Researcher: A helical tryptophan of the target, with a binder lysine, serine and methionine gathered around it, marks this site. The target is an antitoxin Xre/MbcA/ParS-like toxin-binding domain-containing protein from Microbacteriaceae, possibly just one domain of it.

Target: MGGRRDGDAGDEPARRDDKLWEELVGPFYDITSICRSLDVSPEVARRMVERGELLGLPLRGGEFIFPSRQFGVRVELPPGLPEVLTAMRASLDPWGSALWLFQPSPIEFDGLTAVEMMRAGRLESVLAIAQELGRFWDS

Starting minibinder, 74 residues: QEEEEEEEEPAAAAIAIFKYDLKNKDYDPEEELKAMKKMFKLYAKYYKKNGDSSKDLSMIKFLKIKIKLLEKKK

Here is the predicted structure of the unmutated complex.
């Protein structure tokens, strides 16, 4: 269940870079689809986003969309997602976190993505780099 | 003076950069670093002029982080 519901949540036309982001981190569920897939209410889904248990990407109207790439075959979330997202939150917002999580890294992960590493039981390696990223900006 | 295509086309450059890692098995971290620096300059210039896209800032921050990682690890 992917695909954009609209360019960027309602009244505004799609920006030209929305197609880029869909290619790099999409496809996306909307709130209705993610709640159905996870069997949770929208309130629970929002709390999961706040806790880093679910990666939600904020749109202008305050809505979230949810990259499907975070999910496994049966809509399973990757192990350690709260720890990884929390570690790098000082440096990357949710959109930047999605880029890091879903793009292959030849130098850090032998060409796998961070999510693939997490699912393969290599969370320690992912978390170490996420923590390094968080300390890099240390704001 | 004509419109700067890089300002209007940072998305195309981003796709080329990210697809570089999947092109073949001849990965070269120096080439990736050069590409990431080029992309960062394009997005930074575009953001400076157009400053209203939070996702452009997200890309810029990501690119700075990747550049630092590549410089450290290469």
């Amino acid at each position: 269940m992917g695909g954009r519901r609209d360019g960027d949540a309602g009244d505004e036309p799609a920006r030209r870079d929305d197609k880029l982001w869909e290619e790099l981190v999409g496809p996306f569920y909307d709130i209705t689809s993610i709640c159905r897939s996870l069997d949770v209410s929208p309130e629970v889904a929002r709390r999961m986003v706040e806790r880093g248990e679910l990666l939600g990407l904020p749109l202008r109207g305050g809505e979230f969309i949810f990259p499907s790439r975070q999910f496994g075959v049966r809509v399973e979330l990757p192990p350690g997602l709260p720890e990884v997202l929390t570690a790098m939150r000082a440096s990357l917002d949710p959109w930047g976190s999605a880029l890091w999580l879903f793009q292959p890294s030849p130098i850090e992960f032998d060409g796998l993505t961070a999510v693939e590493m997490m699912r393969a039981g290599r969370l320690e390696s992912v978390l170490a780099i996420a923590q390094e990223l968080g300390r890099f900006w240390d704001s | 003076q004509e419109e700067e295509e890089e300002e209007e086309e940072p998305a195309a450059a981003a796709i080329a950069i990210f697809k570089y890692d999947l092109k073949n098995k001849d990965y070269d971290p120096e080439e990736e670093l050069k590409a990431m620096k080029k992309m960062f300059k394009l997005y930074a210039k575009y953001y400076k002029k157009n400053g209203d896209s939070s996702k452009d800032l997200s890309m810029i921050k990501f690119l700075k982080i990747k550049i630092k990682l590549l410089e450290k690890k290469k």

Modeller: All the structures and binding effects here are computed, not measured. Each trial is compared with the reference, the best design up to that point.

Researcher: Is M59F expected to enhance or reduce affinity?

Modeller: It is expected to reduce it sharply. Met59, in binder helix 3, lies against target Trp21 and Leu99, and with phenylalanine there no reliable complex emerges. A flexible methionine probably fits where a rigid ring cannot.

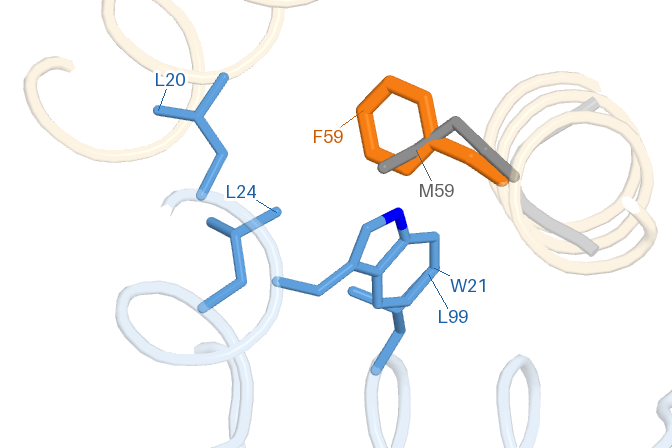
M59F near target Trp21 and Leu99, with the old side chain gray, the new one orange and target residues blue. These views use one predicted model apiece and draw its polar contacts as dashes; some don't hold up in repeat predictions, and the text doesn't count them.

Researcher: Does P10T with Y46H strengthen the binder's hold?

Modeller: No, predicted binding stays roughly where it is, so neither is kept. Binder position 10 makes no lasting contact either way. Tyr46, in helix 2, hydrogen-bonds to target Arg16, which the shorter histidine leaves, while binder Ile65 loses target Ser91. Those contacts seem dispensable here.

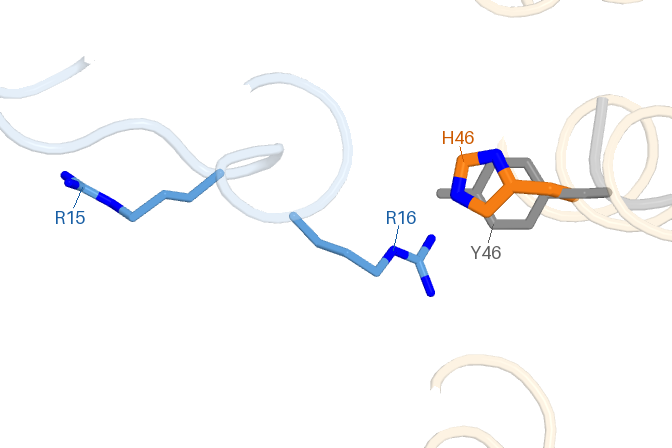
Y46H beside target Arg15 and Arg16.

Researcher: Does the D21T, L70V variant show enhanced affinity over the reference?

Modeller: Yes, predicted affinity is enhanced, and this becomes the reference. Binder position 21, in helix 1, has no regular target partner before or after. In helix 3, the smaller Val70 meets target Ile107 just as leucine does. The contacts don't explain the gain.

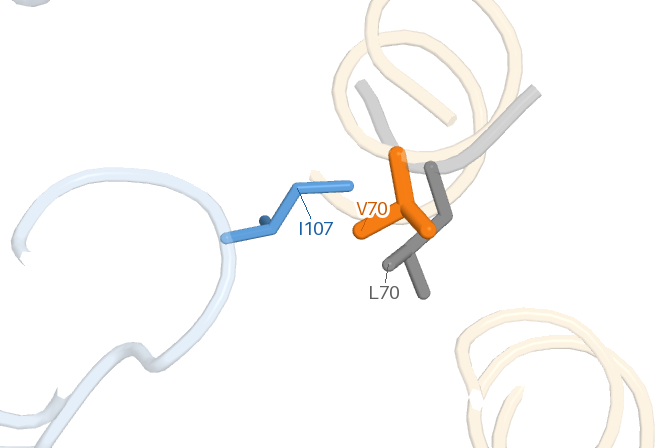
L70V beside target Ile107.

Researcher: Tell me what K19L with K61D does to affinity.

Modeller: The pair raises predicted affinity and is carried forward. In binder helix 1, Lys19 only grazes target Glu23, whereas leucine rests against Leu20 and Glu23. In helix 3, Lys61 skims target Ser91 and Leu92, whereas aspartate meets Trp137.

Elsewhere, binder Lys23 gains a salt bridge to target Glu23, and binder Tyr43 and Lys68 gain hydrogen bonds to target Asp17 and the Phe136 backbone, respectively. Binder Ile65 leaves Phe136. Closer packing plausibly helps, but neither mutation can take the credit alone.

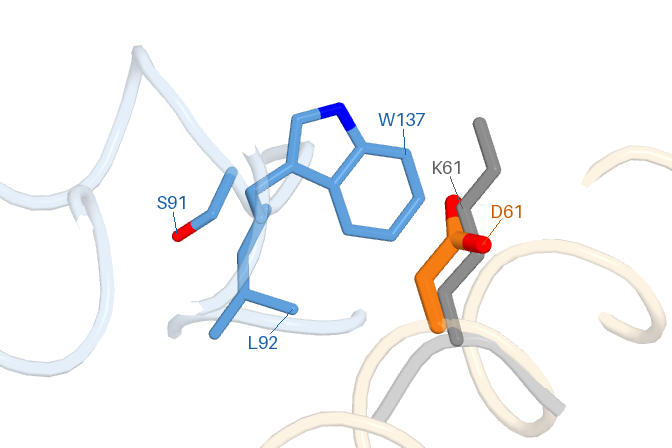
K61D with target Ser91, Leu92 and Trp137.

Researcher: Should Y27F with Y46L enhance or reduce affinity?

Modeller: A large reduction is expected. Binder loop residue Tyr27 covers target Pro106 and Ile107, and Tyr46 touches target Arg16. Neither replacement keeps those contacts. The binder also repositions, losing its Lys68 hydrogen bond and Leu69 packing with target Phe136. Since losing Arg16 is tolerated in the Y46H trial, Tyr27's hydroxyl may matter, though this pair cannot establish that.

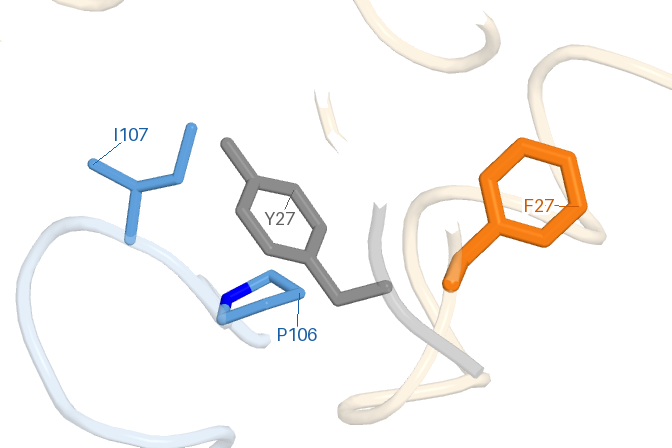
Y27F beside target Pro106 and Ile107.

Researcher: Does M59F with F62W tighten binding?

Modeller: No, predicted binding gets much weaker. Binder Met59 and Phe62 sit a turn apart and share target Leu99, with Phe62 also meeting Trp100. With both enlarged, the binder has no dependable placement. M59F is damaging alone, so this says little about Trp62.

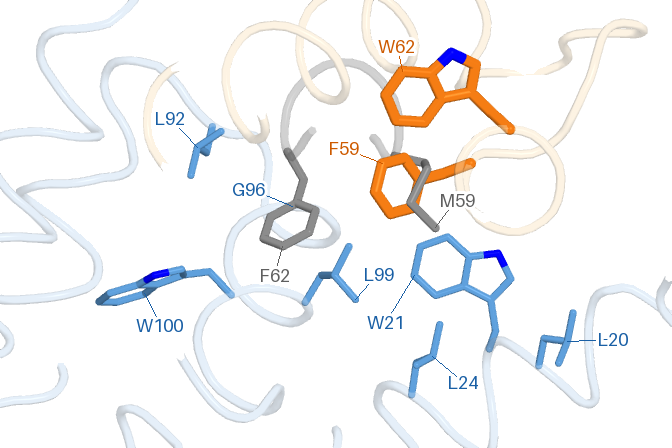
M59F and F62W among target Trp21, Leu99 and Trp100.

Researcher: Does the E9K, S53D variant improve on the reference's affinity?

Modeller: No, predicted affinity is greatly diminished. Both binder residues lie in loops without a consistent target partner, yet the variant's binding mode is uncertain. One charge is reversed and another added, but no lost contact explains the result.

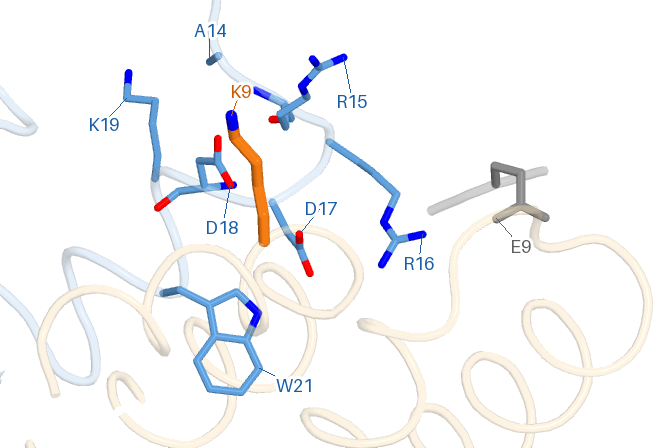
E9K, laid onto the earlier design's pose, near target Arg15, Arg16 and Asp17.

Researcher: What does E8L do to affinity?

Modeller: It lowers predicted affinity steeply. Glu8, in the binder's acidic opening loop, has no persistent target contact in this reference, yet leucine leaves the complex poorly defined. An exposed hydrophobic side chain may be unfavorable there, but the contacts offer no answer.

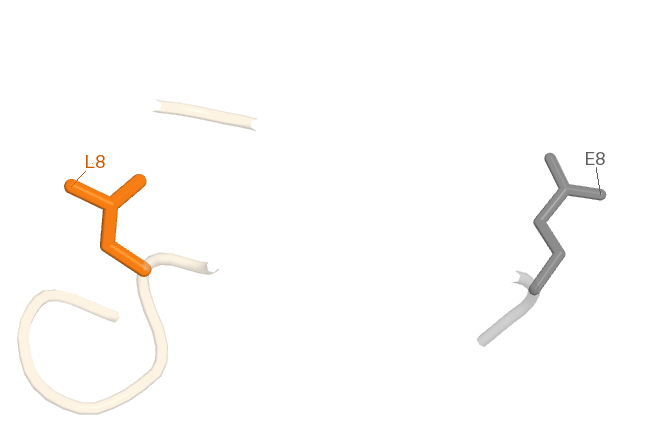
E8L, laid onto the earlier design's pose, with no target residue close enough to draw.

Researcher: Is K55L with F62W expected to be enhancing or reducing?

Modeller: Strongly reducing, by prediction. Lys55, in binder helix 3, forms a salt bridge with target Asp18 and lies along Trp21 and Trp95. Leucine cannot supply that charge, and tryptophan may crowd Phe62's place on target Leu99 and Trp100. No trustworthy arrangement results, and either mutation could be responsible.

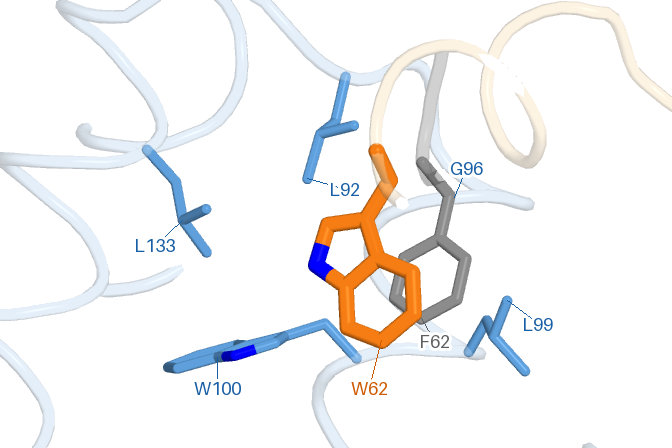
F62W near target Leu92, Leu99 and Trp100.

Researcher: Does F18Y strengthen the hold on the target?

Modeller: Yes, it strengthens predicted binding and joins the reference. Phe18, in binder helix 1, touches target Leu24, while tyrosine keeps no regular target contact. Instead, binder Ile15 picks up Leu24, and binder Glu8 reaches target Arg16. Binder Leu19 leaves target Leu20, and the Lys23 salt bridge and Tyr43 hydrogen bond disappear. The added hydroxyl may act indirectly, by changing how the helix settles.

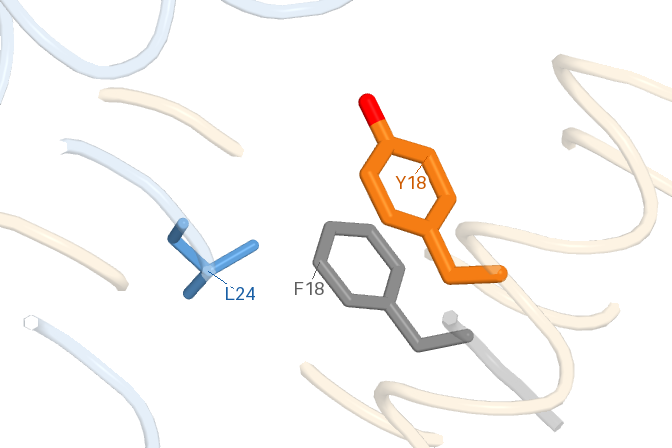
F18Y beside target Leu24.

Researcher: Does E8L show enhanced affinity over this new reference?

Modeller: No, predicted affinity is much diminished. Binder Glu8 now has a salt bridge to target Arg16, which leucine cannot make, and the variant finds no convincing fit. But E8L also does badly when that bridge is absent, so its loss cannot be the whole reason.

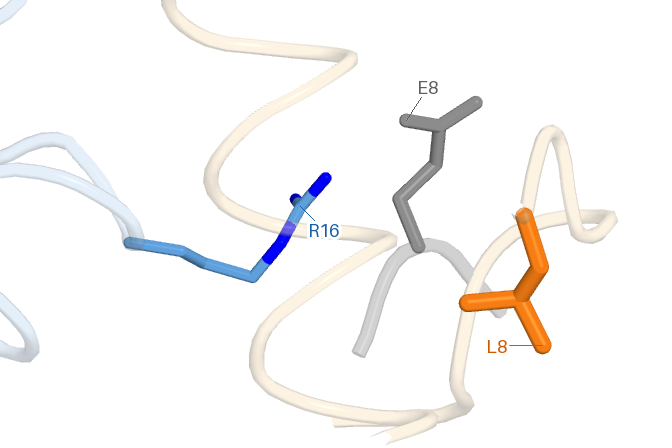
E8L, laid onto the earlier design's pose, beside target Arg16.

Researcher: Tell me how M59F with K73H affects affinity.

Modeller: Predicted affinity drops a long way. Binder Met59 contacts target Trp21 and Leu99, and Lys73, at the end of helix 3, leans on target Ile107. The variant cannot be placed reliably. That fits the other Phe59 trials and leaves histidine's own effect unknown.

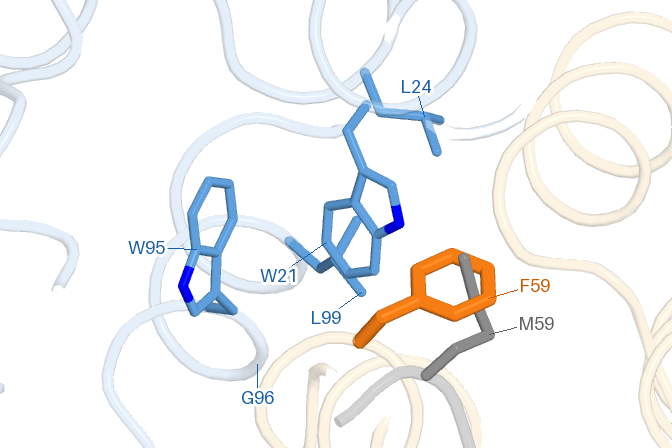
M59F, laid onto the earlier design's pose, among target Trp21, Trp95 and Leu99.

Researcher: Which way is Q1S with F62W expected to move affinity?

Modeller: It is expected to fall heavily. Binder Gln1 is a loop residue with no fixed partner, while Phe62 sits against target Leu99 and Trp100. The complex becomes uncertain. The bulkier ring is the likelier cause, although other loop mutations away from the target also do harm.

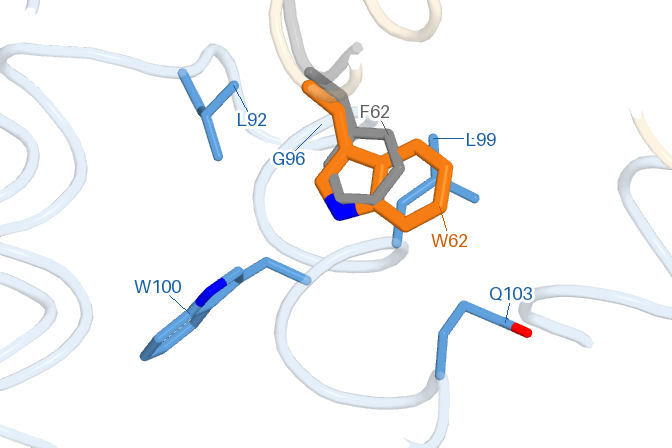
F62W with target Leu99, Trp100 and Gln103.

Researcher: Does F62W with L69V make the binder hold more firmly?

Modeller: No, predicted binding is far weaker, with no credible bound arrangement. Besides enlarging binder Phe62, this shortens Leu69, which reaches from helix 3 to target Glu108 and Leu133. Valine has less reach and suits helices less well. Still, tryptophan at 62 accompanies a large loss with each partner, which points toward crowding.

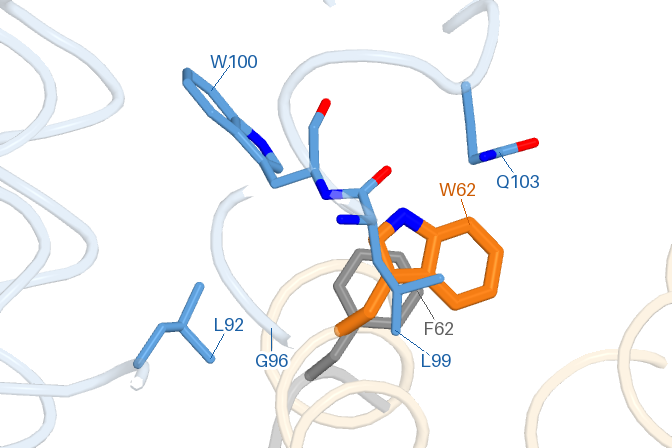
F62W, laid onto the earlier design's pose, near target Gly96, Leu99 and Trp100.

Researcher: Does the Y43R, D56P variant have higher affinity than the reference?

Modeller: No, it is predicted to be far lower. Tyr43, in binder helix 2, only brushes target Asp17 and Leu20, and binder Asp56 sits near the like-charged Asp17. The pair could ease that repulsion, but the binder's position becomes unreliable. Proline lacks a backbone hydrogen-bond donor and may disturb helix 3, though arginine's part is unresolved.

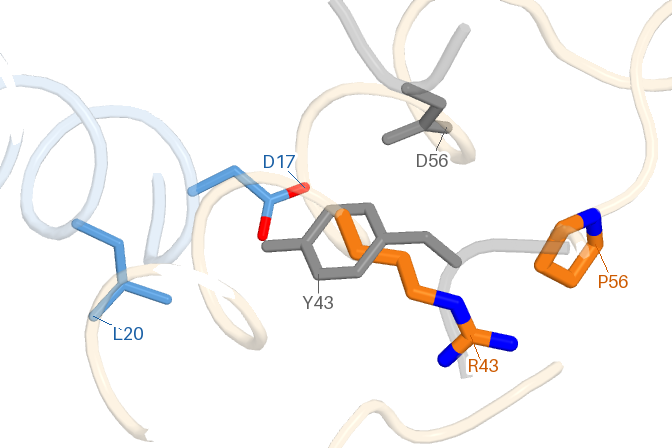
D56P and Y43R, laid onto the earlier design's pose, near target Asp17 and Leu20.

Researcher: What do K23G and K66N do to affinity?

Modeller: Together they lower it greatly in the prediction. Binder Lys23 rests on target Pro104, and binder Lys66 forms a salt bridge with target Glu108. The variant has no well-defined binding mode. Glycine removes a side chain and may loosen helix 1, while asparagine removes the charge, so either could contribute.

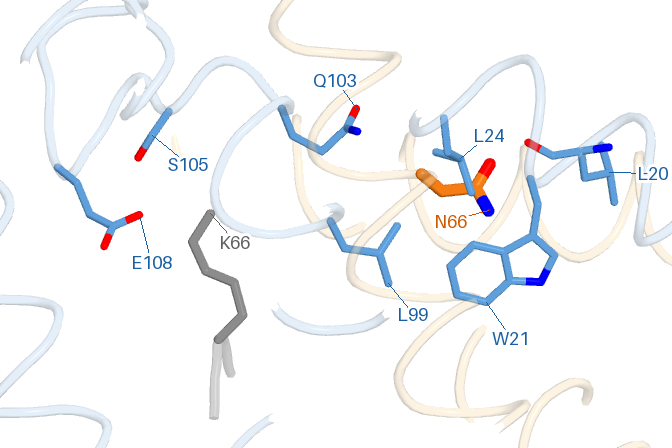
K66N, laid onto the earlier design's pose, near target Gln103, Ser105 and Glu108.

Researcher: Is L19F with K68L expected to enhance or reduce affinity?

Modeller: A large reduction is expected. Binder Leu19 touches target Glu23 and Leu24, and phenylalanine trades Glu23 for Gln103. Leucine at 68 keeps lysine's contact with target Phe136. Binder Ser58 gains target Trp95, and binder Lys66 hydrogen-bonds to target Ser105, but binder Ile15 and Asp61 lose target Leu24 and Trp137, respectively. The added hydrophobic bulk seems to rearrange the interface without improving it.

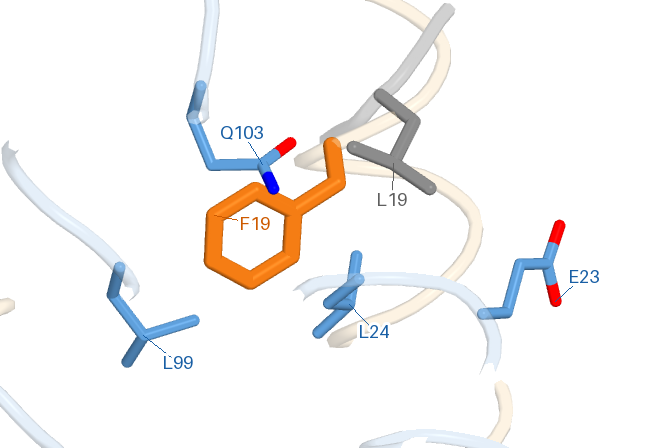
L19F among target Glu23, Leu24 and Gln103.

Researcher: Does I65D with K74D strengthen binding?

Modeller: No, predicted binding weakens severely, and the complex is left in doubt. Ile65, in binder helix 3, nestles among target Ser91, Leu92, Leu133 and Trp137, whereas the terminal Lys74 hardly reaches target Ile107. Burying a charge in that largely hydrophobic patch is the probable cost, though I65D is not tried alone.

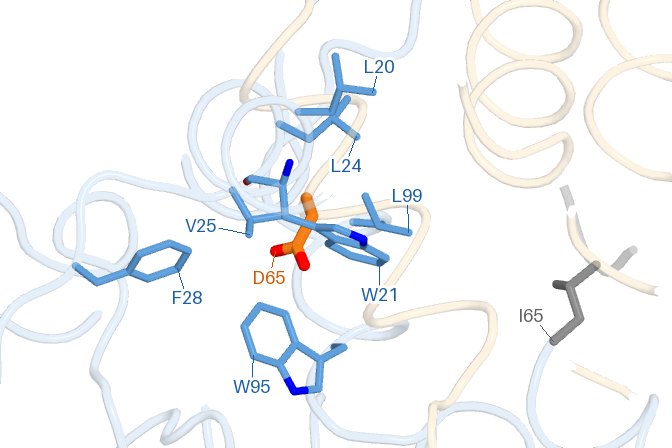
I65D, laid onto the earlier design's pose, with target Trp21, Trp95 and Leu99.

Researcher: Does the A12K variant show enhanced affinity over the reference?

Modeller: No, predicted affinity is comparable, and the reference stands. Ala12, in binder helix 1, just grazes target Leu20, and the longer lysine lies against it. That extra contact brings no evident benefit.

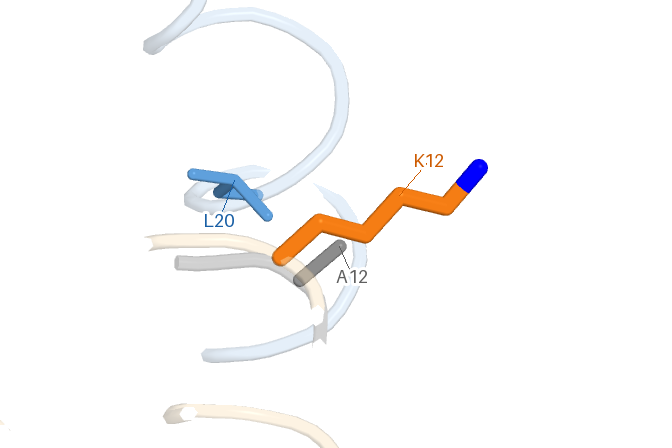
A12K beside target Leu20.

Researcher: Which design is best overall?

Modeller: The one carrying F18Y, K19L, D21T, K61D and L70V. It is predicted to bind far better than the start, with a confidently modelled interface.

Final design: QEEEEEEEEPAAAAIAIYLYTLKNKDYDPEEELKAMKKMFKLYAKYYKKNGDSSKDLSMIDFLKIKIKLVEKKK

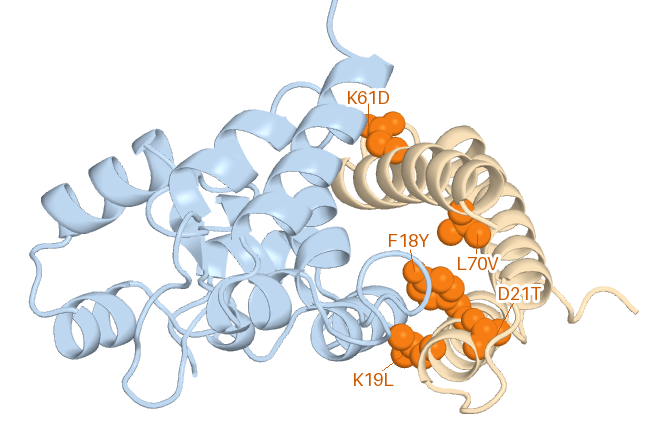
The whole final complex, with the target pale blue, the binder pale orange and side chains that differ from the start as orange spheres.

Researcher: What does this target want from a binder?

Modeller: The predictions favor a helix presenting well-fitted hydrophobic side chains. Binder helix 3 carries most of the interface: flexible Met59 on target Trp21 and Leu99, Phe62 on Leu99 and Trp100, Ile65 by Leu92, Leu133 and Trp137, and Leu69 and Val70 against Leu133 and Ile107, respectively. Around them, binder Lys55, Lys66 and Lys72 pair with target Asp18, Glu108 and Glu132, and binder Asp61 meets Trp137.

Beside that helix, they favor aliphatic binder Ile15 and Leu19 over target Leu24, Tyr27 at target Pro106 and Ile107, and tyrosine at binder position 18.

Single mutations argue against phenylalanine at binder position 59 and leucine in place of Glu8. Paired mutations, less decisively, warn against tryptophan at 62, a charge at 65, proline or glycine within the helices, and removing the salt-bridging lysines at 55 and 66.